# Minibinder design against the HTH-type transcriptional regulator MhqR

The target was the HTH-type transcriptional regulator MhqR from Actinomycetes.

Target sequence: MAEAVREASGTGDLGRSLGTVLRAYQQSVRGHVDDLPGGPRGFQVLSIAAGGACHNQATIAQLLGLDRTVMTYLVDDLEKRALVERRPDPADRRSRQVLLTTAGRRLLDDVSARISAVEEQLLAPLDEAERPLFREMVARIAQARPVDAVDSCDGPDVTC

Starting binder sequence: SDEMFRALGAMFRARNRFKAVERLRKAGVPAAEIRRRQRAAIEAFAEETRDIESEAARSLLRNLRDSLEKGFTPAQLALIVHNRMFQLLND

A model of the two together, with the target as the first chain:
Amino acid sequence: MAEAVREASGTGDLGRSLGTVLRAYQQSVRGHVDDLPGGPRGFQVLSIAAGGACHNQATIAQLLGLDRTVMTYLVDDLEKRALVERRPDPADRRSRQVLLTTAGRRLLDDVSARISAVEEQLLAPLDEAERPLFREMVARIAQARPVDAVDSCDGPDVTC
Amino acid sequence: SDEMFRALGAMFRARNRFKAVERLRKAGVPAAEIRRRQRAAIEAFAEETRDIESEAARSLLRNLRDSLEKGFTPAQLALIVHNRMFQLLND
């Protein structure tokens, strides 16, 4: 019975199941961000700038782990596509502010909605009541201590 | 990817440690204590990833250390980790 069930279902290995879930998540998110101007990094620049508290280009580069040259190319591309504007930073003369245009905001909102839908699709085999429990259990396992749901749902919360 | 999972786990724990330190900072804990806790969280990440062959983990560790020296807040350090996890998941 148990051996036949394992063979038929391909289950019984937590590590393999988690790997399958992670790969599905990665493939789904990649499909929505790779076609964006600047790819995942472009999405992240828009996300940080949209948060309203940090527009300094040098600080955004540090938050993304990008060197200055890579960041400059990335922001140049976003500006050429009319997704951001640059202006002098009055608080830091060595850097520029990166600000979203209306088009940049619309693109960010659209992509963010698609990514949120990926997470919902990943959890679709679970009942509605099971989904928040699953999120909490995954967060708890990853941290080895209980975490409140606010920590697991928060987006970037940063100021310059 | 066993090394990827281990690195992501360590990154998730580091982010949560920085979020916890940020709650202390907002509660008024002195800056010197906050910096000490930030350093402890970075070193815990270094310890947890010591035996992991992952360029993502190594580059994150370097960025966290550099950012601490530049005076970044725990919220900013948590965001650095968050961003690296996002990049790793989309490589």
């Amino acid at each position: 019975m148990a051996e036949a069930v394992r063979e038929a279902s391909g289950t019984g290995d937590l590590g393999r199941s988690l790997g399958t879930v992670l790969r599905a998540y990665q493939q789904s998110v990649r499909g929505h961000v790779d076609d964006l101007p600047g790819g995942p990094r472009g999405f992240q620049v828009l996300s940080i700038a949209a948060g309203g508290a940090c527009h300094n280009q040098a600080t955004i580069a540090q938050l993304l782990g990008l060197d200055r040259t890579v960041m400059t190319y990335l922001v140049d591309d976003l500006e050429k596509r009319a997704l951001v504007e640059r202006r002098p930073d009055p608080a830091d003369r060595r850097s520029r502010q990166v600000l979203l245009t209306t088009a940049g905001r619309r693109l960010l909102d659209d992509v963010s909605a698609r990514i949120s839908a990926v997470e919902e699709q990943l959890l679709a085999p679970l009942d509605e009541a099971e989904r928040p429990l699953f999120r909490e259990m995954v967060a708890r396992i990853a941290q080895a201590r209980p975490v409140d749901a606010v920590d697991s749902c928060d987006g970037p919360d940063v100021t310059c | 990817s066993d090394e990827m999972f281990r690195a992501l786990g360590a990154m998730f724990r580091a982010r949560n440690r920085f979020k916890a330190v940020e709650r202390l900072r907002k509660a008024g804990v002195p800056a010197a204590e906050i910096r000490r806790r930030q350093r402890a969280a970075i070193e815990a990440f270094a310890e947890e990833t010591r035996d992991i062959e992952s360029e993502a983990a190594r580059s994150l560790l370097r960025n966290l250390r550099d950012s601490l020296e530049k005076g970044f807040t725990p919220a900013q350090l948590a965001l650095i980790v968050h961003n690296r996890m996002f990049q790793l998941l989309n490589d």

All structures and changes in binding described here were computed predictions, not laboratory measurements.

## The binder's loops and flanking helices

The first design, F72Y+D91E, had far lower predicted affinity than the starting binder, which remained the baseline. Binder F72, in the loop before helix 4, had rested against target Q62, and the backbone of the binder's terminal D91 had hydrogen-bonded to target R30. The mutations added only a hydroxyl and a methylene, but the variant could not be placed reliably, and neither could be blamed alone.

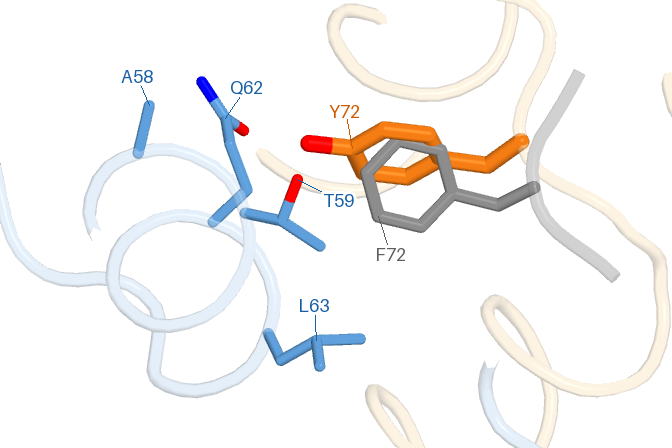
F72Y beside target T59, Q62 and L63, with the old side chain in gray, the new one in orange and target residues in blue. These views use one predicted model apiece and draw its polar contacts as dashes; the description keeps to bonds found in a majority of the models.

K19R+Q76E lowered predicted affinity and was dropped. On binder helix 1, K19 had only grazed target D154, while Q76 on helix 4 had lain against target V158 and hydrogen-bonded to the T159 backbone. Glutamate may have been unwelcome near this acidic tail, but the paired mutations and an uncertain pose left the cause open.

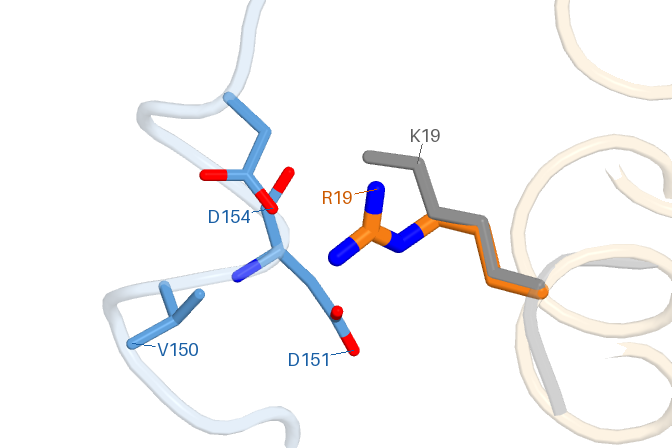
K19R, with the variant laid onto the earlier design's pose, near target V150, D151 and D154.

With F12S, predicted affinity was about the same, and the baseline stood. The phenylalanine on binder helix 1 had leaned on target A142, whereas serine found no lasting partner. Elsewhere, binder N83 gained a hydrogen bond to target Q44, and binder L79 lost touch with target P156. The ring at position 12 appeared dispensable.

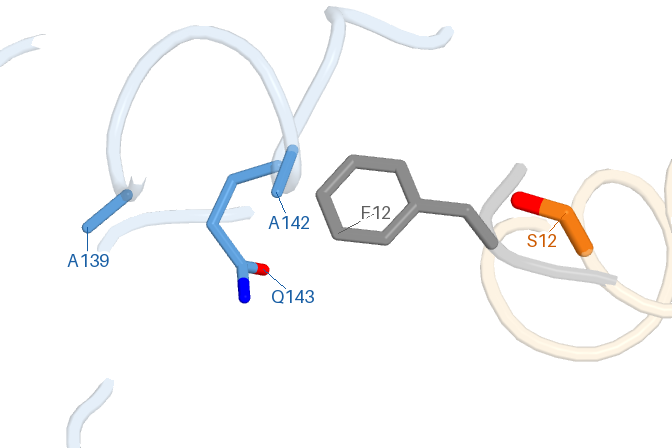
F12S near target A139, A142 and Q143.

R13S+N63T sent predicted affinity far lower and was not kept. Binder R13 had made no regular contact, but N63 on helix 3 had hydrogen-bonded to both the backbone and side chain of target Q62. The shorter, branched threonine plausibly could not reproduce those bonds, although no dependable pose emerged and the mutations were not separated.

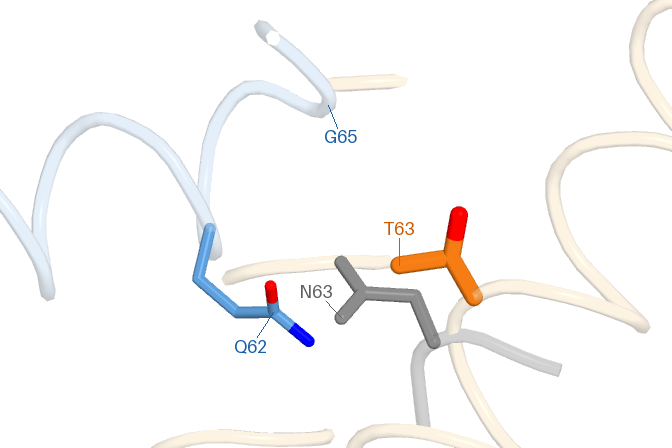
N63T next to target Q62 and G65.

## Helix 4 and the loop leading into it

H82Y left predicted affinity essentially unchanged and was not adopted. Neither histidine nor tyrosine at this helix 4 position engaged the target consistently, which probably explained the indifference. Binder N16 meanwhile traded its contact with target Q143 for one with D148.

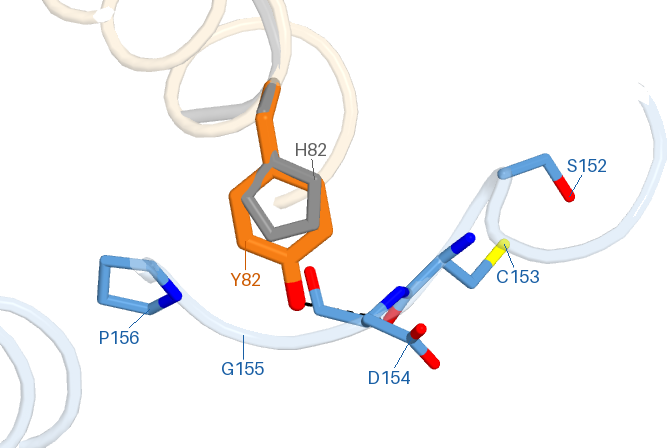
H82Y alongside the target stretch from S152 to P156.

For N83R, predicted affinity was far lower, so asparagine stayed. This helix 4 residue had hydrogen-bonded through its backbone to target Q44, bonded to the backbone of target L63 and nestled against L64. The arginine design had no trustworthy pose. A long, charged side chain likely did not fit where a compact amide had met the target's main chain.

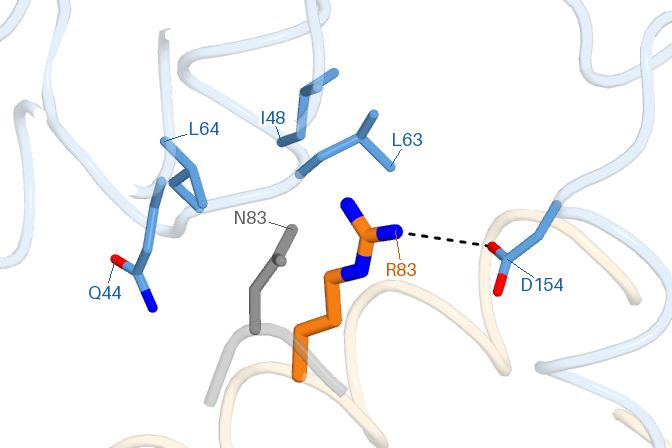
N83R among target Q44, I48, L63, L64 and D154.

F72H also gave far lower predicted affinity and was discarded. The binder's loop phenylalanine had covered target Q62, and with histidine no convincing arrangement of the complex was found. Since histidine is aromatic too, a ring alone seemed insufficient, and its nonpolar character probably mattered.

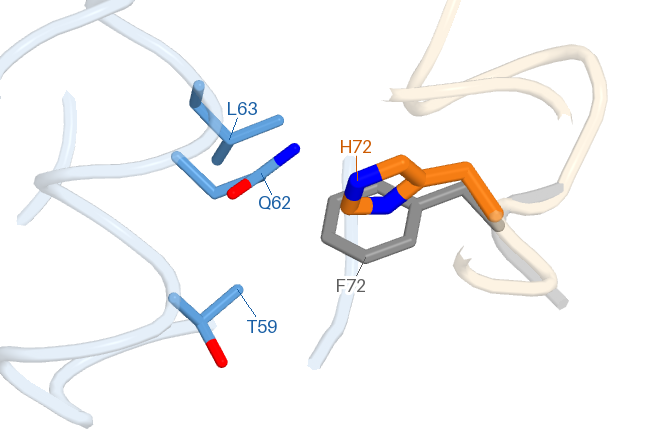
F72H, with the variant overlaid on the earlier design's pose, beside target T59, Q62 and L63.

## Helix 1 and the neighboring helices

G9F raised predicted affinity and became the baseline. Glycine on binder helix 1 had offered the target no persistent contact, and the new ring brushed target I141 and A142. Contacts from binder N16 to target Q143 and from binder L79 to target P156 disappeared. Such a light touch did not fully explain the gain, and replacing flexible glycine may also have steadied the helix.

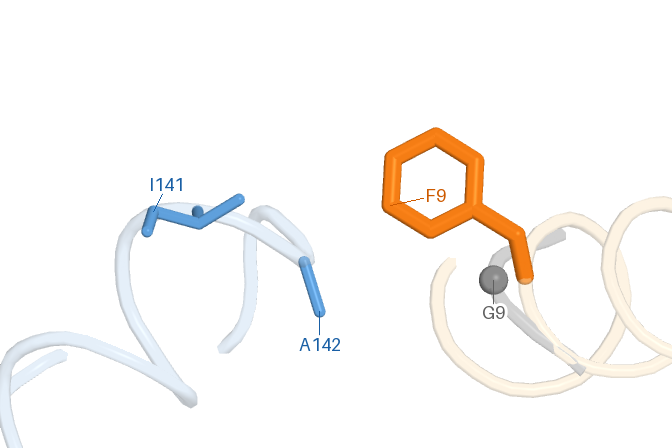
G9F near target I141 and A142.

Predicted affinity was higher again with F12S+F86W, and both mutations were carried forward. Binder F12 had lain against target A142 and A144, whereas serine hydrogen-bonded to the A142 backbone. On helix 4, tryptophan met the same target residues as phenylalanine had (P40, F43 and Q44) with a broader ring. Binder L89 gained a backbone hydrogen bond to target Q26, while binder N90 drew away from target P40. The earlier neutrality of F12S suggested a role for tryptophan, but serine now made a new bond, so the credit could not be assigned.

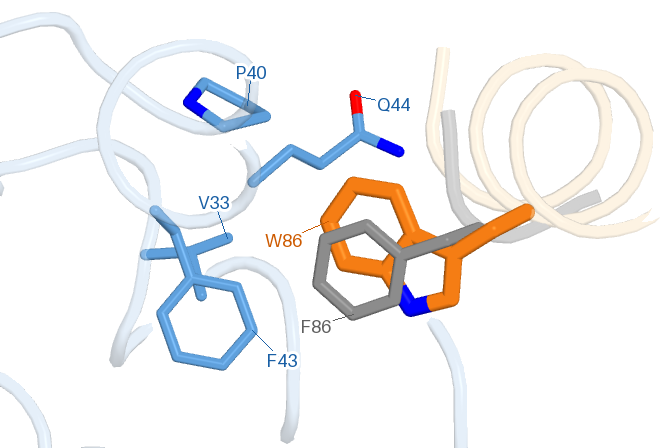
F86W with target V33, P40, F43 and Q44.

The R15H design had higher predicted affinity and took over as the baseline. The helix 1 arginine had only skimmed target Q143 and D154, and histidine held no contact of its own. The binder shifted, however, bringing its F9 against target Q143 and its R13 into a hydrogen bond with the same residue, while its L79 left target V158. The benefit was probably indirect, arising from how helix 1 settled.

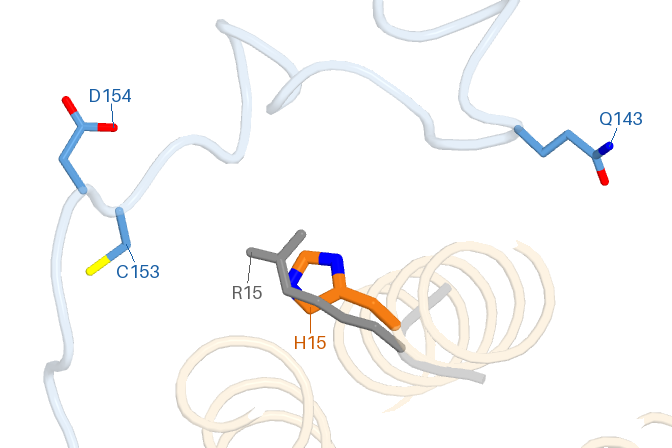
R15H near target Q143, C153 and D154.

R58A made no appreciable difference to predicted affinity and was left out. Neither side chain at this position on binder helix 3 kept contact with the target. Binder L79 regained target V158, without evident benefit.

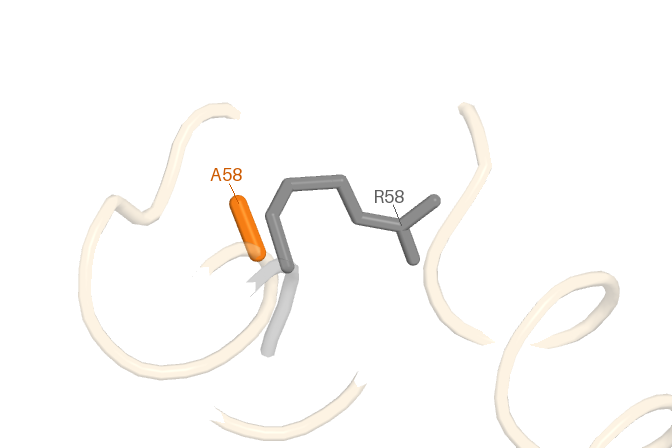
R58A, with no target residue close enough to be drawn.

With K19A+N63D, predicted affinity fell far below the baseline, which was retained. Binder position 19 had no settled partner before or after. Binder N63 lost its hydrogen bonds to target Q62, the aspartate merely brushing Q62 and G65. The binder moved, so that its M4, F5 and L89 reached target L22, while its F9 and R13 lost interactions with target Q143 and its Q76 left target L63. Aspartate cannot donate hydrogen bonds as an amide does, making N63D the likelier cause, though it was not tested alone.

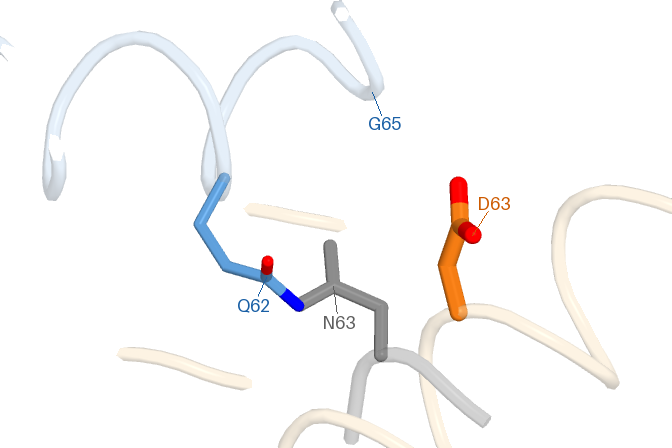
N63D beside target Q62 and G65.

F9N+R13S was rejected with far lower predicted affinity. Binder F9 had pressed against target A142 and Q143, and binder R13 had lain along Q143 and hydrogen-bonded to it. Neither replacement held on to the target, and the pose changed. New contacts from binder L79 to target V158 and from binder W86 to target V33 apparently could not compensate for the loosened helix 1.

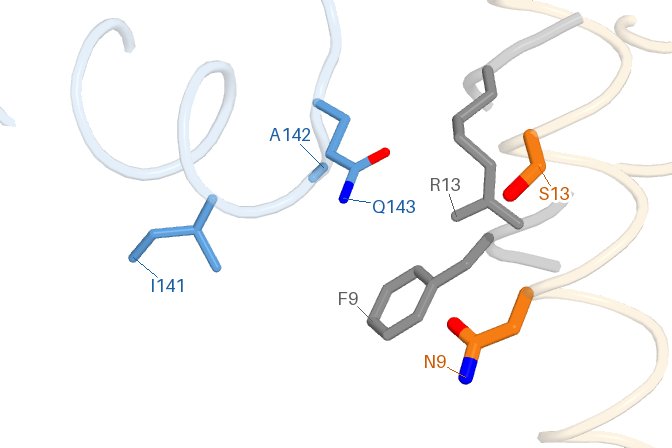
F9N+R13S near target I141, A142 and Q143.

F9T alone was enough to make predicted affinity far lower, so phenylalanine was kept. Threonine gave up the ring's contacts with target A142 and Q143, although binder L79 again picked up target V158. With binder R13 left in place, this design isolated position 9. Glycine, asparagine and threonine had all failed to engage the target steadily, suggesting that a large nonpolar side chain was needed to span the gap.

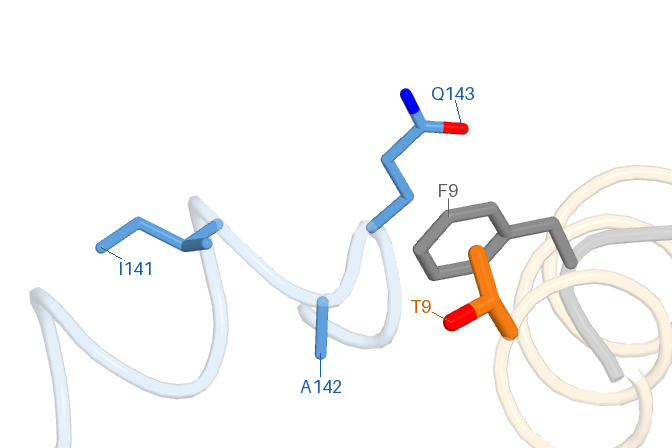
F9T beside target I141, A142 and Q143.

## The ends of helix 4 and the adjoining loop

N90F brought higher predicted affinity and joined the baseline. Near the binder's C terminus, asparagine had made only glancing contact with target Y25, V29, R30 and P40. Phenylalanine settled against target Q26, V29, R30 and P40, and its backbone hydrogen-bonded to R30. Binder W86 also reached target V29. Valine, proline and the carbon stems of the polar target residues likely formed a surface better suited to a ring than to a small amide.

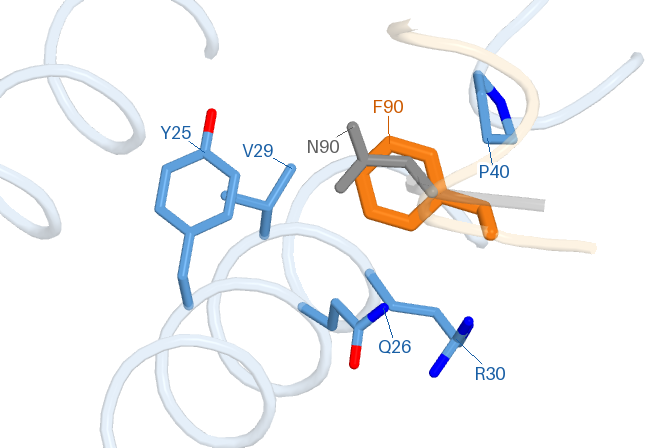
N90F among target Y25, Q26, V29, R30 and P40.

After Q76L, predicted affinity held about level, and glutamine was retained. Leucine, early in binder helix 4, preserved the contact with target L63 but lost the hydrogen bond to the target's T159 backbone. The pose shifted, placing binder R23 near the similarly positive target R145. The T159 bond thus seemed inessential, so its loss alone was unlikely to explain the earlier K19R+Q76E result.

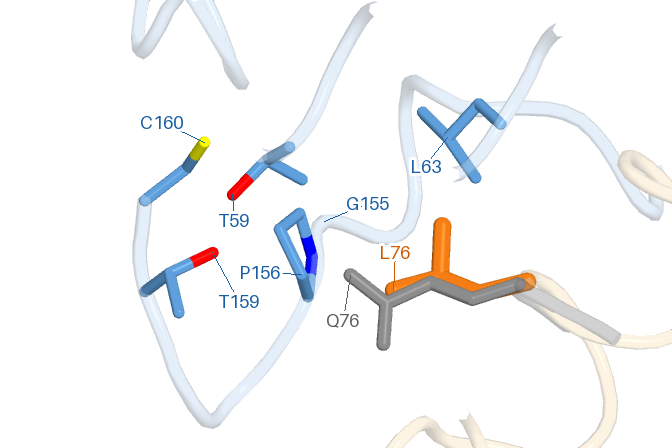
Q76L near target T59, L63, P156 and T159.

F72G had lower predicted affinity and was set aside. Removing the binder's loop ring erased its contacts with target T59, Q62 and L63, and binder S67 and K70 lost their hydrogen bonds to Q62. The ring may therefore have supported the neighboring polar contacts as well. The drop was smaller than with histidine, albeit from a different baseline, hinting that a polar ring here could be more disruptive than an empty space.

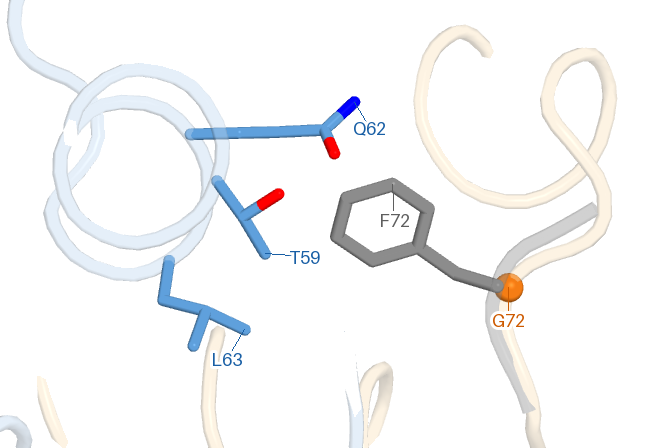
F72G beside target T59, Q62 and L63.

## The interface as a whole

The best design carried G9F+F12S+R15H+F86W+N90F. Its predicted affinity was far higher than that of the starting binder, and its interface was modelled with confidence.

Final binder sequence: SDEMFRALFAMSRAHNRFKAVERLRKAGVPAAEIRRRQRAAIEAFAEETRDIESEAARSLLRNLRDSLEKGFTPAQLALIVHNRMWQLLFD

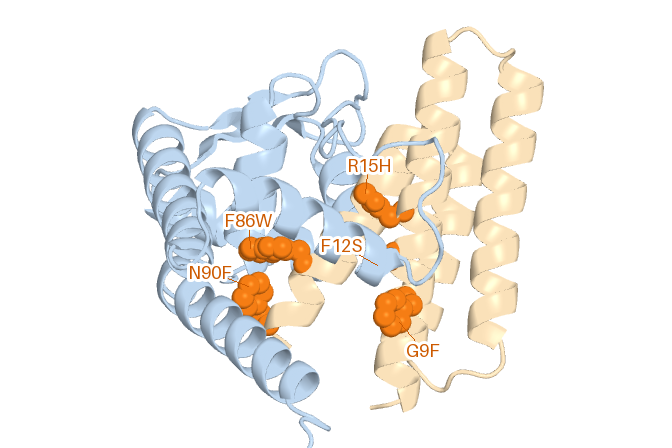
The whole final complex, with the target in pale blue, the binder in pale orange and the side chains that differ from the start as orange spheres.

The predictions favored aromatic side chains in three areas. On helix 1, binder F9 covered target A142 to A144, while binder S12 and N16 supplied hydrogen bonds to the same stretch. At the end of helix 4, binder W86 and F90 shared the target surface around V29 and P40, with the case for F90 resting on a single mutation and that for W86 on a pair. In the loop, binder F72 lay across target T59, Q62 and L63.

Around these rings, the predictions favored neutral amides: binder N63 facing target Q62, and binder N83 meeting target Q44, L63 and L64. The final model also included binder Q87 bonded to target Q44, binder L79 and I80 against target L63, and salt bridges from binder R23 to target D151 and D154, though these binder positions were never varied. Binder positions 58, 76 and 82 tolerated the single mutations tried.

The changes to avoid, by these predictions, were small polar residues at binder position 9, histidine or glycine at 72, and arginine at 83. Tyrosine at 72, glutamate at 76, and threonine or aspartate at 63 also warranted caution, although each lowered predicted affinity only as part of a pair and was never tested alone.